Substitutions in a minibinder against a Geomonas protein

A tyrosine on a strand is the only aromatic residue in the site considered here, which also includes prolines, isoleucines and small polar residues. The target was a chitobiase/beta-hexosaminidase C-terminal domain-containing protein from Geomonas, and the binder was a helical minibinder of 70 residues. Every complex was modeled, so structures and binding outcomes alike are predictions, not measurements.

Target sequence: MRNLLTIAMVLITLSGCGGGGESTSYNEYWGPRTRAIPPGGTYTSPQNVTLEVYASGAGGPHPIYYTTDGSDPTTASTIFTQKIPITKDTTLKFFGTSIGPNDGIAKEKVNTEKYVILP

Starting binder: SFSEEELLKKAEDVESGKKGYRKVLRELKEMGVSKEEIKEVGMKLYNEVKNKNPDLAHIVVMIMQYYMYQ

Backbone model:
């Protein structure tokens, strides 16, 4: 006579998903992984930051998009083509992209690096 | 001779699925487009379209960089 328990068990059985064993292939990221050099931190002088790909499951170039105003970057954001001057306290956000099989496109999760530049 | 209008058409063909990236890259090579031309035209076109159609702009960057990467 406890309807709440019956409802919970029915919802579990109804949510059986035909494709869904382990979600590893659903969650596998095959695109680039990028990092900032130097990484975020506190510095006594301006820094010239390089964004680089350190790993990828796909070959070829990996365009990297970034912002320096703390907003999340999109493919409309600045493309990394040359070192980024960081001359003041800055939140740098960036992500890499790649083409993969079947002309699919991977977009990396946004990375965040915070720089504090001491006077 | 290689123009932003020509690159835009190829990027639109990729966006619509009419052509894949590999076919467009082959076409550009057969046209004799230099790496300097694709970089110049690609960056100009990207900057013109990035706020209007970010997905198309990304395709332009992918075409440009893959062509230069080779």
């Amino acid at each position: 006579m406890r309807n709440l328990l019956t409802i919970a068990m029915v919802l579990i059985t109804l949510s059986g998903c035909g494709g869904g064993g382990e979600s590893t292939s659903y969650n596998e990221y095959w695109g680039p992984r990028t990092r900032a050099i130097p990484p975020g931190g506190t510095y006594t002088s301006p820094q010239n930051v390089t964004l680089e790909v350190y790993a990828s499951g796909a070959g070829g170039p990996h365009p990297i998009y970034y912002t320096t105003d703390g907003s999340d970057p999109t493919t409309a954001s600045t493309i990394f083509t040359q070192k980024i001057p960081i001359t003041k306290d800055t939140t740098l956000k960036f992500f890499g992209t790649s083409i993969g099989p079947n002309d699919g496109i991977a977009k990396e999760k946004v990375n965040t690096e915070k720089y504090v530049i001491l006077p | 001779s290689f123009s932003e209008e020509e690159l835009l058409k190829k990027a639109e063909d990729v966006e619509s699925g009419k052509k894949g990236y590999r076919k467009v890259l082959r076409e550009l090579k057969e046209m004799g487009v230099s790496k300097e031309e694709i970089k110049e035209v690609g960056m100009k076109l990207y900057n013109e379209v990035k706020n209007k159609n970010p997905d198309l702009a990304h395709i332009v960057v992918m075409i440009m960089q893959y062509y230069m990467y080779q």

Round 1 changed Y to E at position 66, in the binder's fourth helix. The starting design could not be placed reliably on the target, so the tyrosine's partners were unknown. Per the model, the substitution probably impaired recognition, and it was dropped. The variant had no dependable placement either, leaving no contacts to explain why.

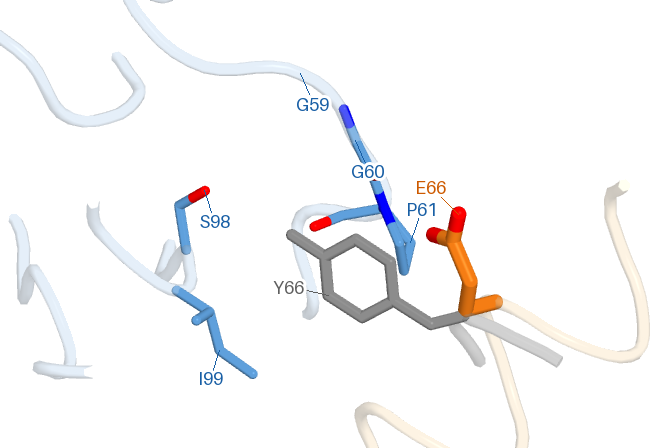
Y to E at position 66 near target P61 and I99, with the old side chain gray, the new one orange and target residues blue. Only one of the repeated predictions is pictured each time, with dashes for its possible hydrogen bonds; the text follows the consensus of the predictions, so the two can differ.

Round 2 changed K to W at position 50 in the third helix, with M to Y at 62 and Y to T at 69 in the fourth. Their original contacts were likewise unknown. Bearing these substitutions, the binder was predicted to bind less strongly. Its placement stayed uncertain, and all three were discarded.

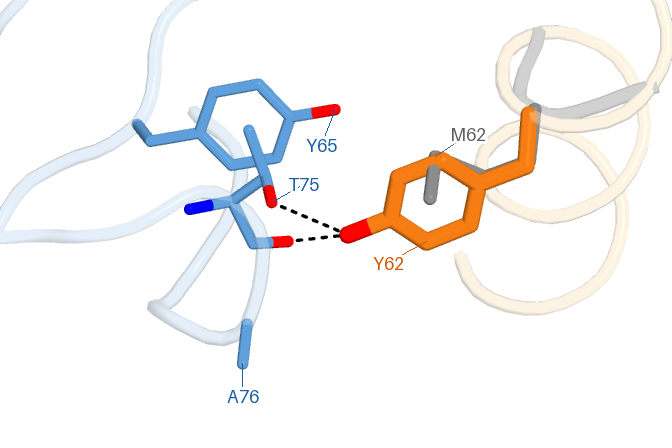
M to Y at position 62 near target Y65, T75 and A76, with the old binder laid onto the new pose.

Round 3, again from the unplaced starting design, changed L to I at position 28, K to T at 39 and Y to M at 66. With these applied, predicted binding was enhanced, and this became the best design so far. The binder now had a defined position, with M66 against target P61 and I99. Binder T39 only grazed target L4, and binder I28 had no lasting contact. Methionine plausibly suited the two nonpolar residues, though this round alone could not assign credit.

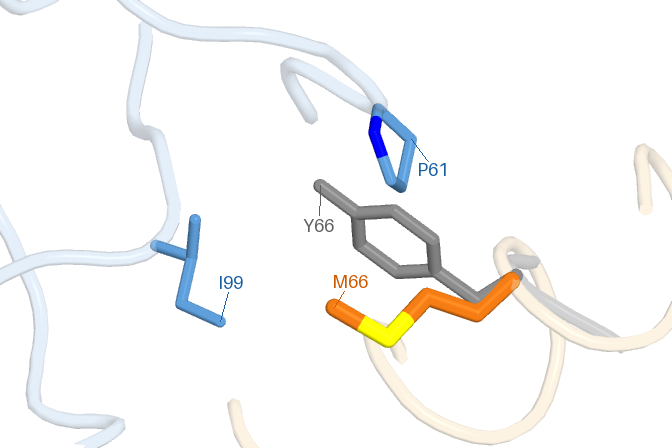
Y to M at position 66 near target P61 and I99, with the old binder laid onto the new pose.

Round 4 changed D to E at position 55 in the fourth helix, where the aspartate brushed target T75. Once glutamate was introduced, the modeled interaction weakened, and aspartate stayed. The complex became uncertain, with nothing to show why a longer side chain of the same charge mattered.

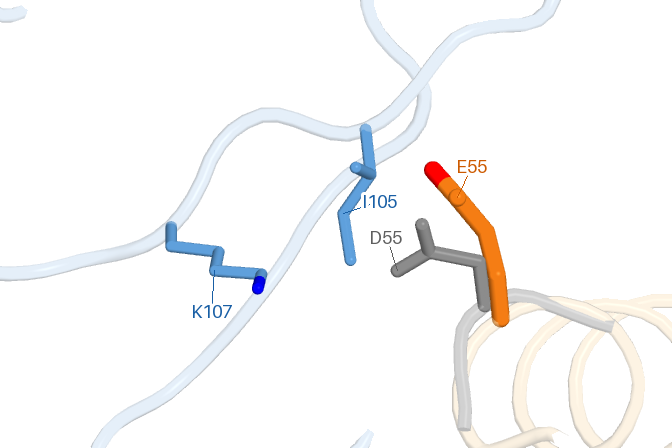
D to E at position 55, with target I105 and K107.

Round 5 changed M back to Y at position 66, where methionine lay against target P61 and I99. Per the model, this probably impaired recognition. The binder lost its defined placement, which suggested that methionine had contributed in round 3, perhaps by fitting more easily than a rigid ring. It was retained.

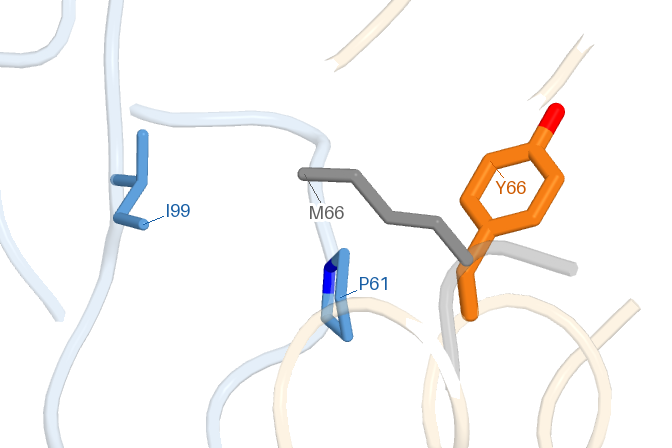
M to Y at position 66, with target P61 and I99.

Round 6 changed Y to R at position 46 in the third helix. The tyrosine had rested on target Y65 and hydrogen-bonded to the backbone of target T75 and S77. Bearing arginine, the binder was predicted to bind far more strongly, and it became the best design so far. R46 kept those backbone bonds and leaned on target I79 instead of Y65. Its guanidinium group, rich in hydrogen-bond donors, probably suited the loop's carbonyls better than a hydroxyl did.

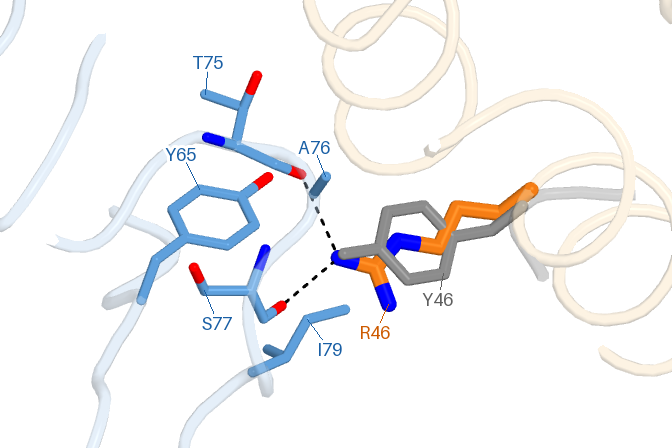
Y to R at position 46, with target Y65, T75, S77 and I79.

Round 7 changed H to N at position 58, Q to M at 65 and M to Y at 66, all in the fourth helix. The histidine had hydrogen-bonded to target Y65 and touched target T75, T97 and I105, while the other two met target P61. With these applied, predicted binding was greatly reduced, and the set was dropped. The binder shifted, and its M62 left target P61 for T97 and S98. Binder N58 kept only target Y65 and T75, binder M65 added target P63, and binder Y66 added target G60, I99 and a bond to the backbone of G59. The shift may have outweighed these gains.

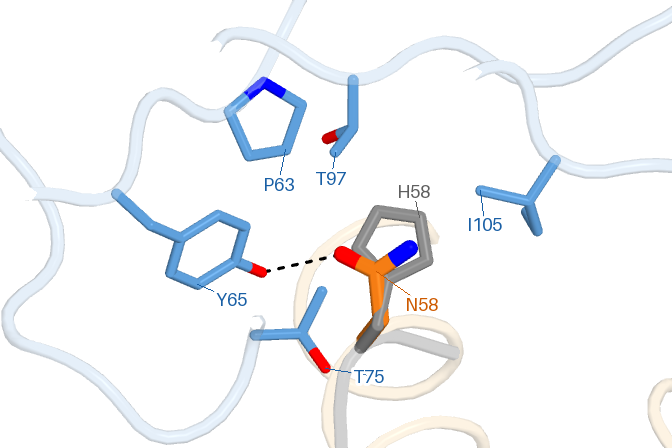
H to N at position 58, with target Y65, T75, T97 and I105.

Round 8 changed Y to F at position 21 in the second helix. The tyrosine had lain against target I99 and D103, with its own backbone hydrogen-bonded to D103. Once phenylalanine was introduced, the computed interaction weakened sharply, so tyrosine stayed. F21 kept the same contacts, and binder H58 gained packing against target Y65. The hydroxyl apparently mattered, but the contacts did not reveal how.

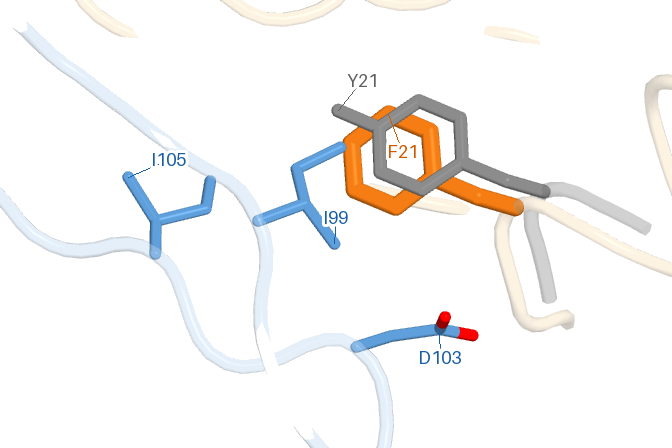
Y to F at position 21, with target I99, D103 and I105.

Round 9 changed R to K at position 46, where arginine held the backbone of target T75 and S77 and touched I79. Per the model, lysine probably impaired recognition severely, and it was rejected. No reliable complex emerged. Positive charge alone seemed insufficient without arginine's reach and spread of donors.

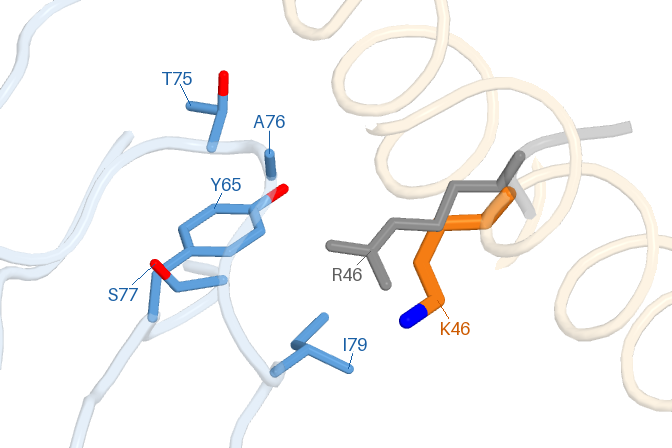
R to K at position 46, with target T75, A76, S77 and I79.

Round 10 changed M to Y at position 66, this time with binder R46 present and the methionine touching only target P61. Bearing tyrosine, the binder was expected to bind much less strongly. Its placement became uncertain, suggesting that R46 could not offset the ring, and methionine remained.

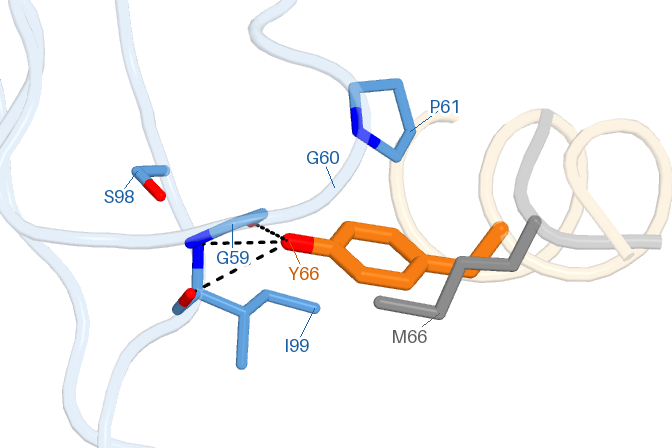
M to Y at position 66, with target G59, G60, P61 and I99.

Round 11 changed R to H at position 46, replacing the arginine bonded to the backbone of target T75 and S77. With histidine applied, modeled binding was greatly reduced, and arginine was kept. H46 still reached target T75 and I79 but lost the bond to S77, probably because it was too short to span the loop.

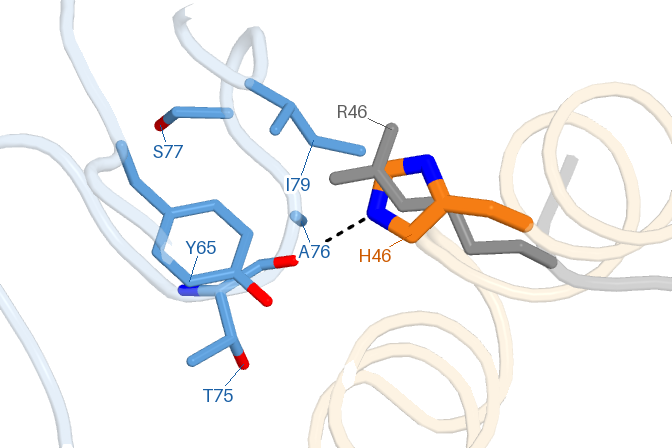
R to H at position 46, with target T75, S77 and I79.

Round 12 changed Y to W at position 21, N to V at 51 and M to W at 66. On the target, the tyrosine had met I99 and D103, the asparagine had skimmed A76, and the methionine had touched P61. Once these were introduced, the predicted interaction weakened greatly, and none was kept. The binder could no longer be placed with confidence. The bulky tryptophans may have crowded the interface, though neither was tested alone.

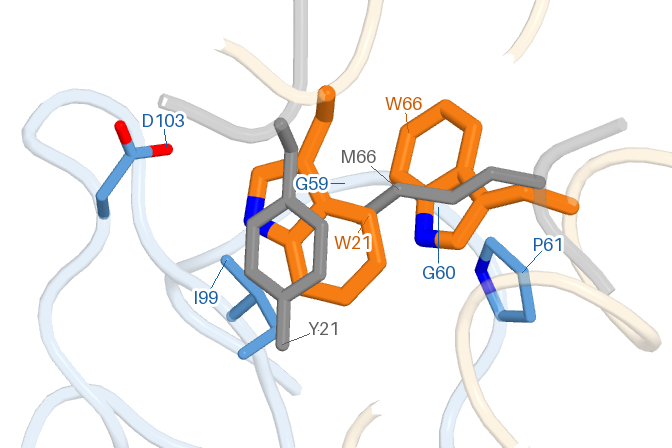
M to W at position 66 and Y to W at 21, with target P61, I99 and D103.

Round 13 changed Y to D at position 21, R to L at 46 and N to D at 51. The tyrosine had contacted target I99 and D103, the arginine target T75, S77 and I79, and the asparagine, faintly, target A76. Per the model, the set probably impaired recognition severely, and it was discarded. No dependable pose remained. Leucine's side chain cannot hydrogen-bond to the loop, and binder D21 may have repelled target D103.

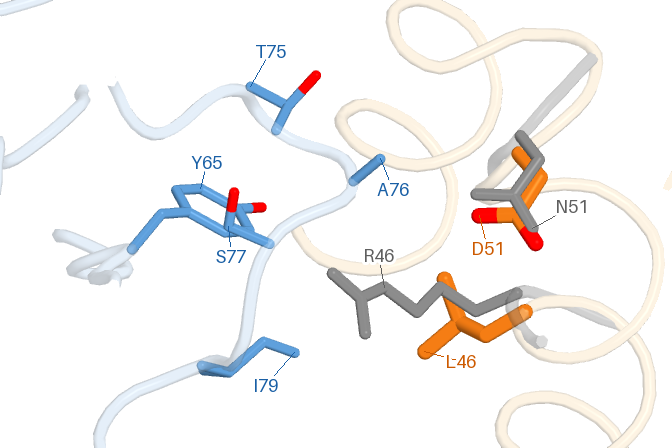
R to L at position 46 and N to D at 51 near target T75, A76 and S77, with the variant laid onto the earlier design's pose.

Round 14 changed V to I at position 49, H to A at 58 and M to Y at 66. The valine had no regular partner, the histidine contacted target Y65, T75, T97 and I105, and the methionine met target P61. Bearing these substitutions, the binder was predicted to bind about as strongly, so the best design so far stood. Binder I49 stayed off the target, and binder A58 kept target T75 and I105. Binder Y66 bonded to the backbone of target G59 and lay against G60, P61 and I99, while binder M62 gained target S98 and I105. The smaller residue at 58 may have let the helix settle enough to accommodate tyrosine.

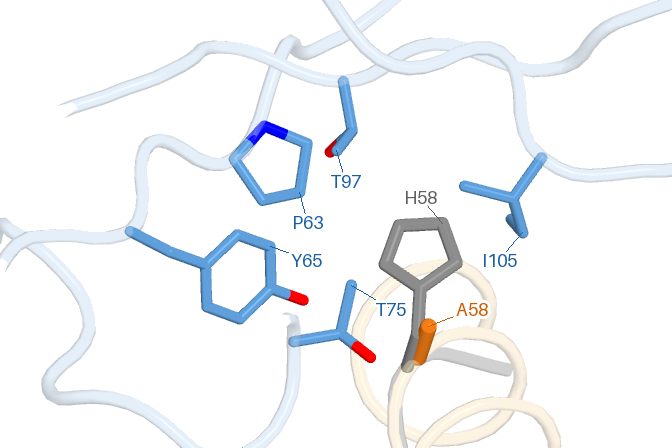
H to A at position 58, with target Y65, T75, T97 and I105.

Round 15 changed M to F at position 66, where methionine rested on target P61. With phenylalanine applied, computed binding was greatly reduced, and methionine stayed. The complex was again uncertain, suggesting that tyrosine's earlier difficulty lay in its ring more than its hydroxyl.

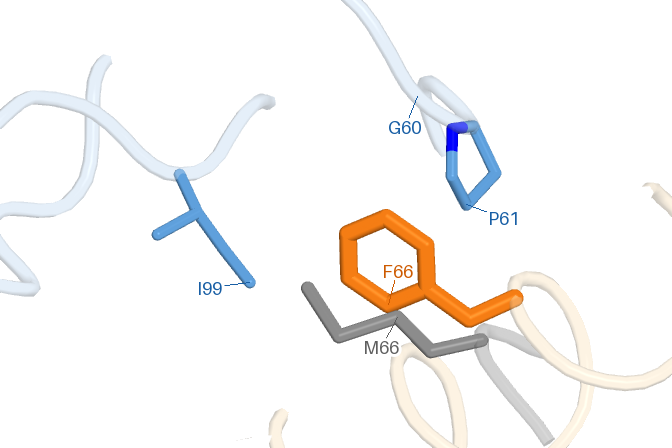
M to F at position 66, with target G60, P61 and I99.

Round 16 changed Q to M at position 65, where glutamine touched target P61. Once methionine was introduced, the predicted interaction strengthened, giving a new best design so far. Binder M65 covered both target P61 and P63, and its nonpolar chain probably matched the proline rings better than an amide. Its companions in round 7 had apparently masked this benefit.

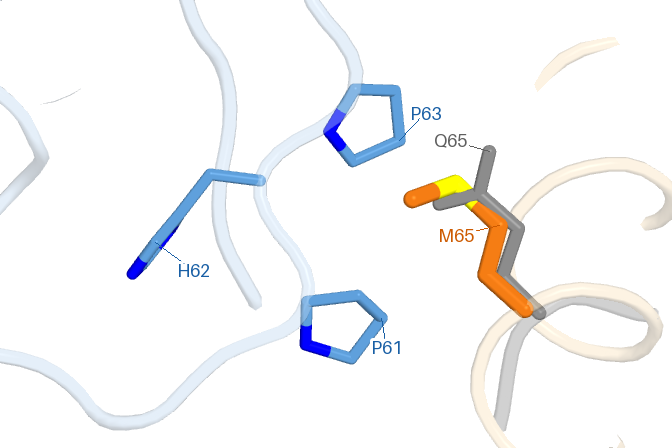
Q to M at position 65, with target P61, H62 and P63.

Round 17 changed E to L at position 15, V to L at 61 and M to Y at 66. The glutamate, in the first helix, had no persistent contact. The valine sat against target P63 and I79, and the methionine against target P61 and I99. Per the model, the combination probably impaired recognition severely, and it was dropped. The binder had no trustworthy placement. Tyrosine's earlier results could account for this, so neither leucine could be judged.

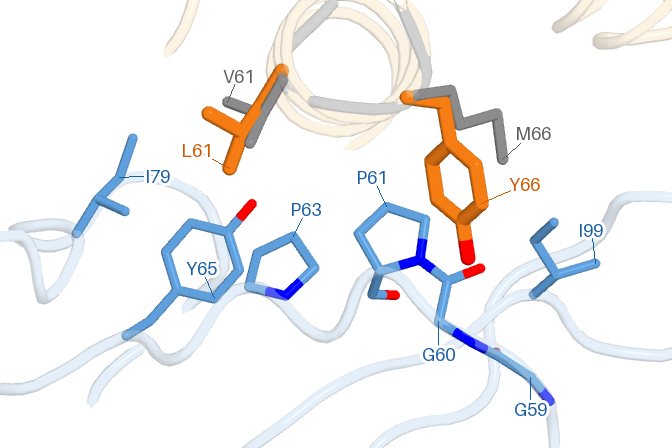
M to Y at position 66 and V to L at 61 near target P61, P63, I79 and I99, with the variant laid onto the earlier design's pose.

Round 18 changed D to E at position 55, H to A at 58 and M to K at 68. The aspartate by now rested on target I105, the histidine contacted target Y65, T75, T97 and I105, and the methionine had no stable partner. With these applied, predicted binding was enhanced, and all three were kept. Binder E55 grazed target T75, binder A58 retained target T75 and I105, and binder K68 stayed clear. Elsewhere, binder M43 reached target I79, and binder R46 gained packing and a backbone bond at target A76, which binder P54 no longer touched. Alanine may have allowed a closer fit around the loop, but no substitution was isolated, and E55 alone had fared worse in round 4.

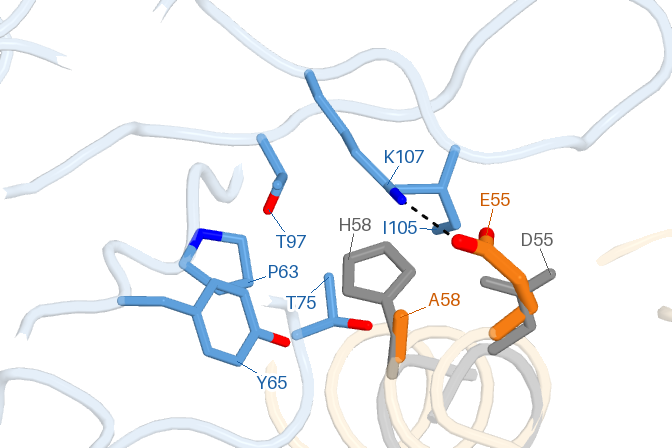
H to A at position 58 and D to E at 55, with target Y65, T75, I105 and K107.

The round 18 design was the best overall, with a confidently modeled interface and far better predicted binding than the start. It carried I28, T39, R46, E55, A58, M65, M66 and K68.

Final binder: SFSEEELLKKAEDVESGKKGYRKVLREIKEMGVSKEEITEVGMKLRNEVKNKNPELAAIVVMIMMMYKYQ

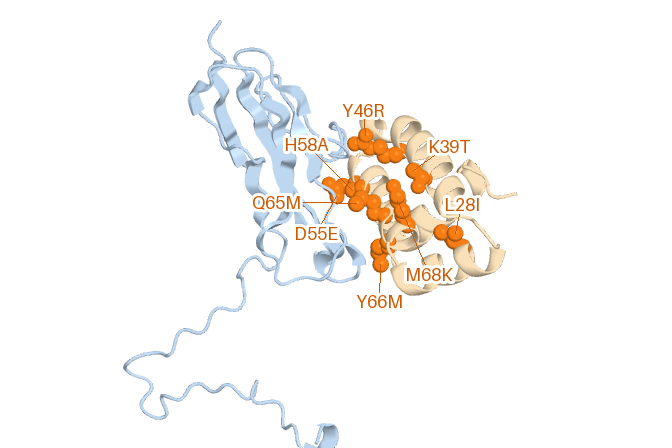
The whole final complex, with the target pale blue, the binder pale orange and side chains that differ from the start as orange spheres.

Taken together, the predictions favored arginine at binder position 46, bonding to the backbone of target T75, A76 and S77. They favored flexible, nonpolar methionines at 65 and 66, over target P61, P63 and I99, and tyrosine at 21, against target I99 and D103. Binder I59, V61 and M62 completed the nonpolar face, though none was tested alone. A small alanine at 58 was acceptable in combination, so the hydrogen bond to target Y65 appeared dispensable. The predictions disfavored lysine, histidine or tyrosine at 46, removal of the hydroxyl at 21, and glutamate or aromatic rings at 66, where tyrosine matched methionine only alongside binder I49 and A58.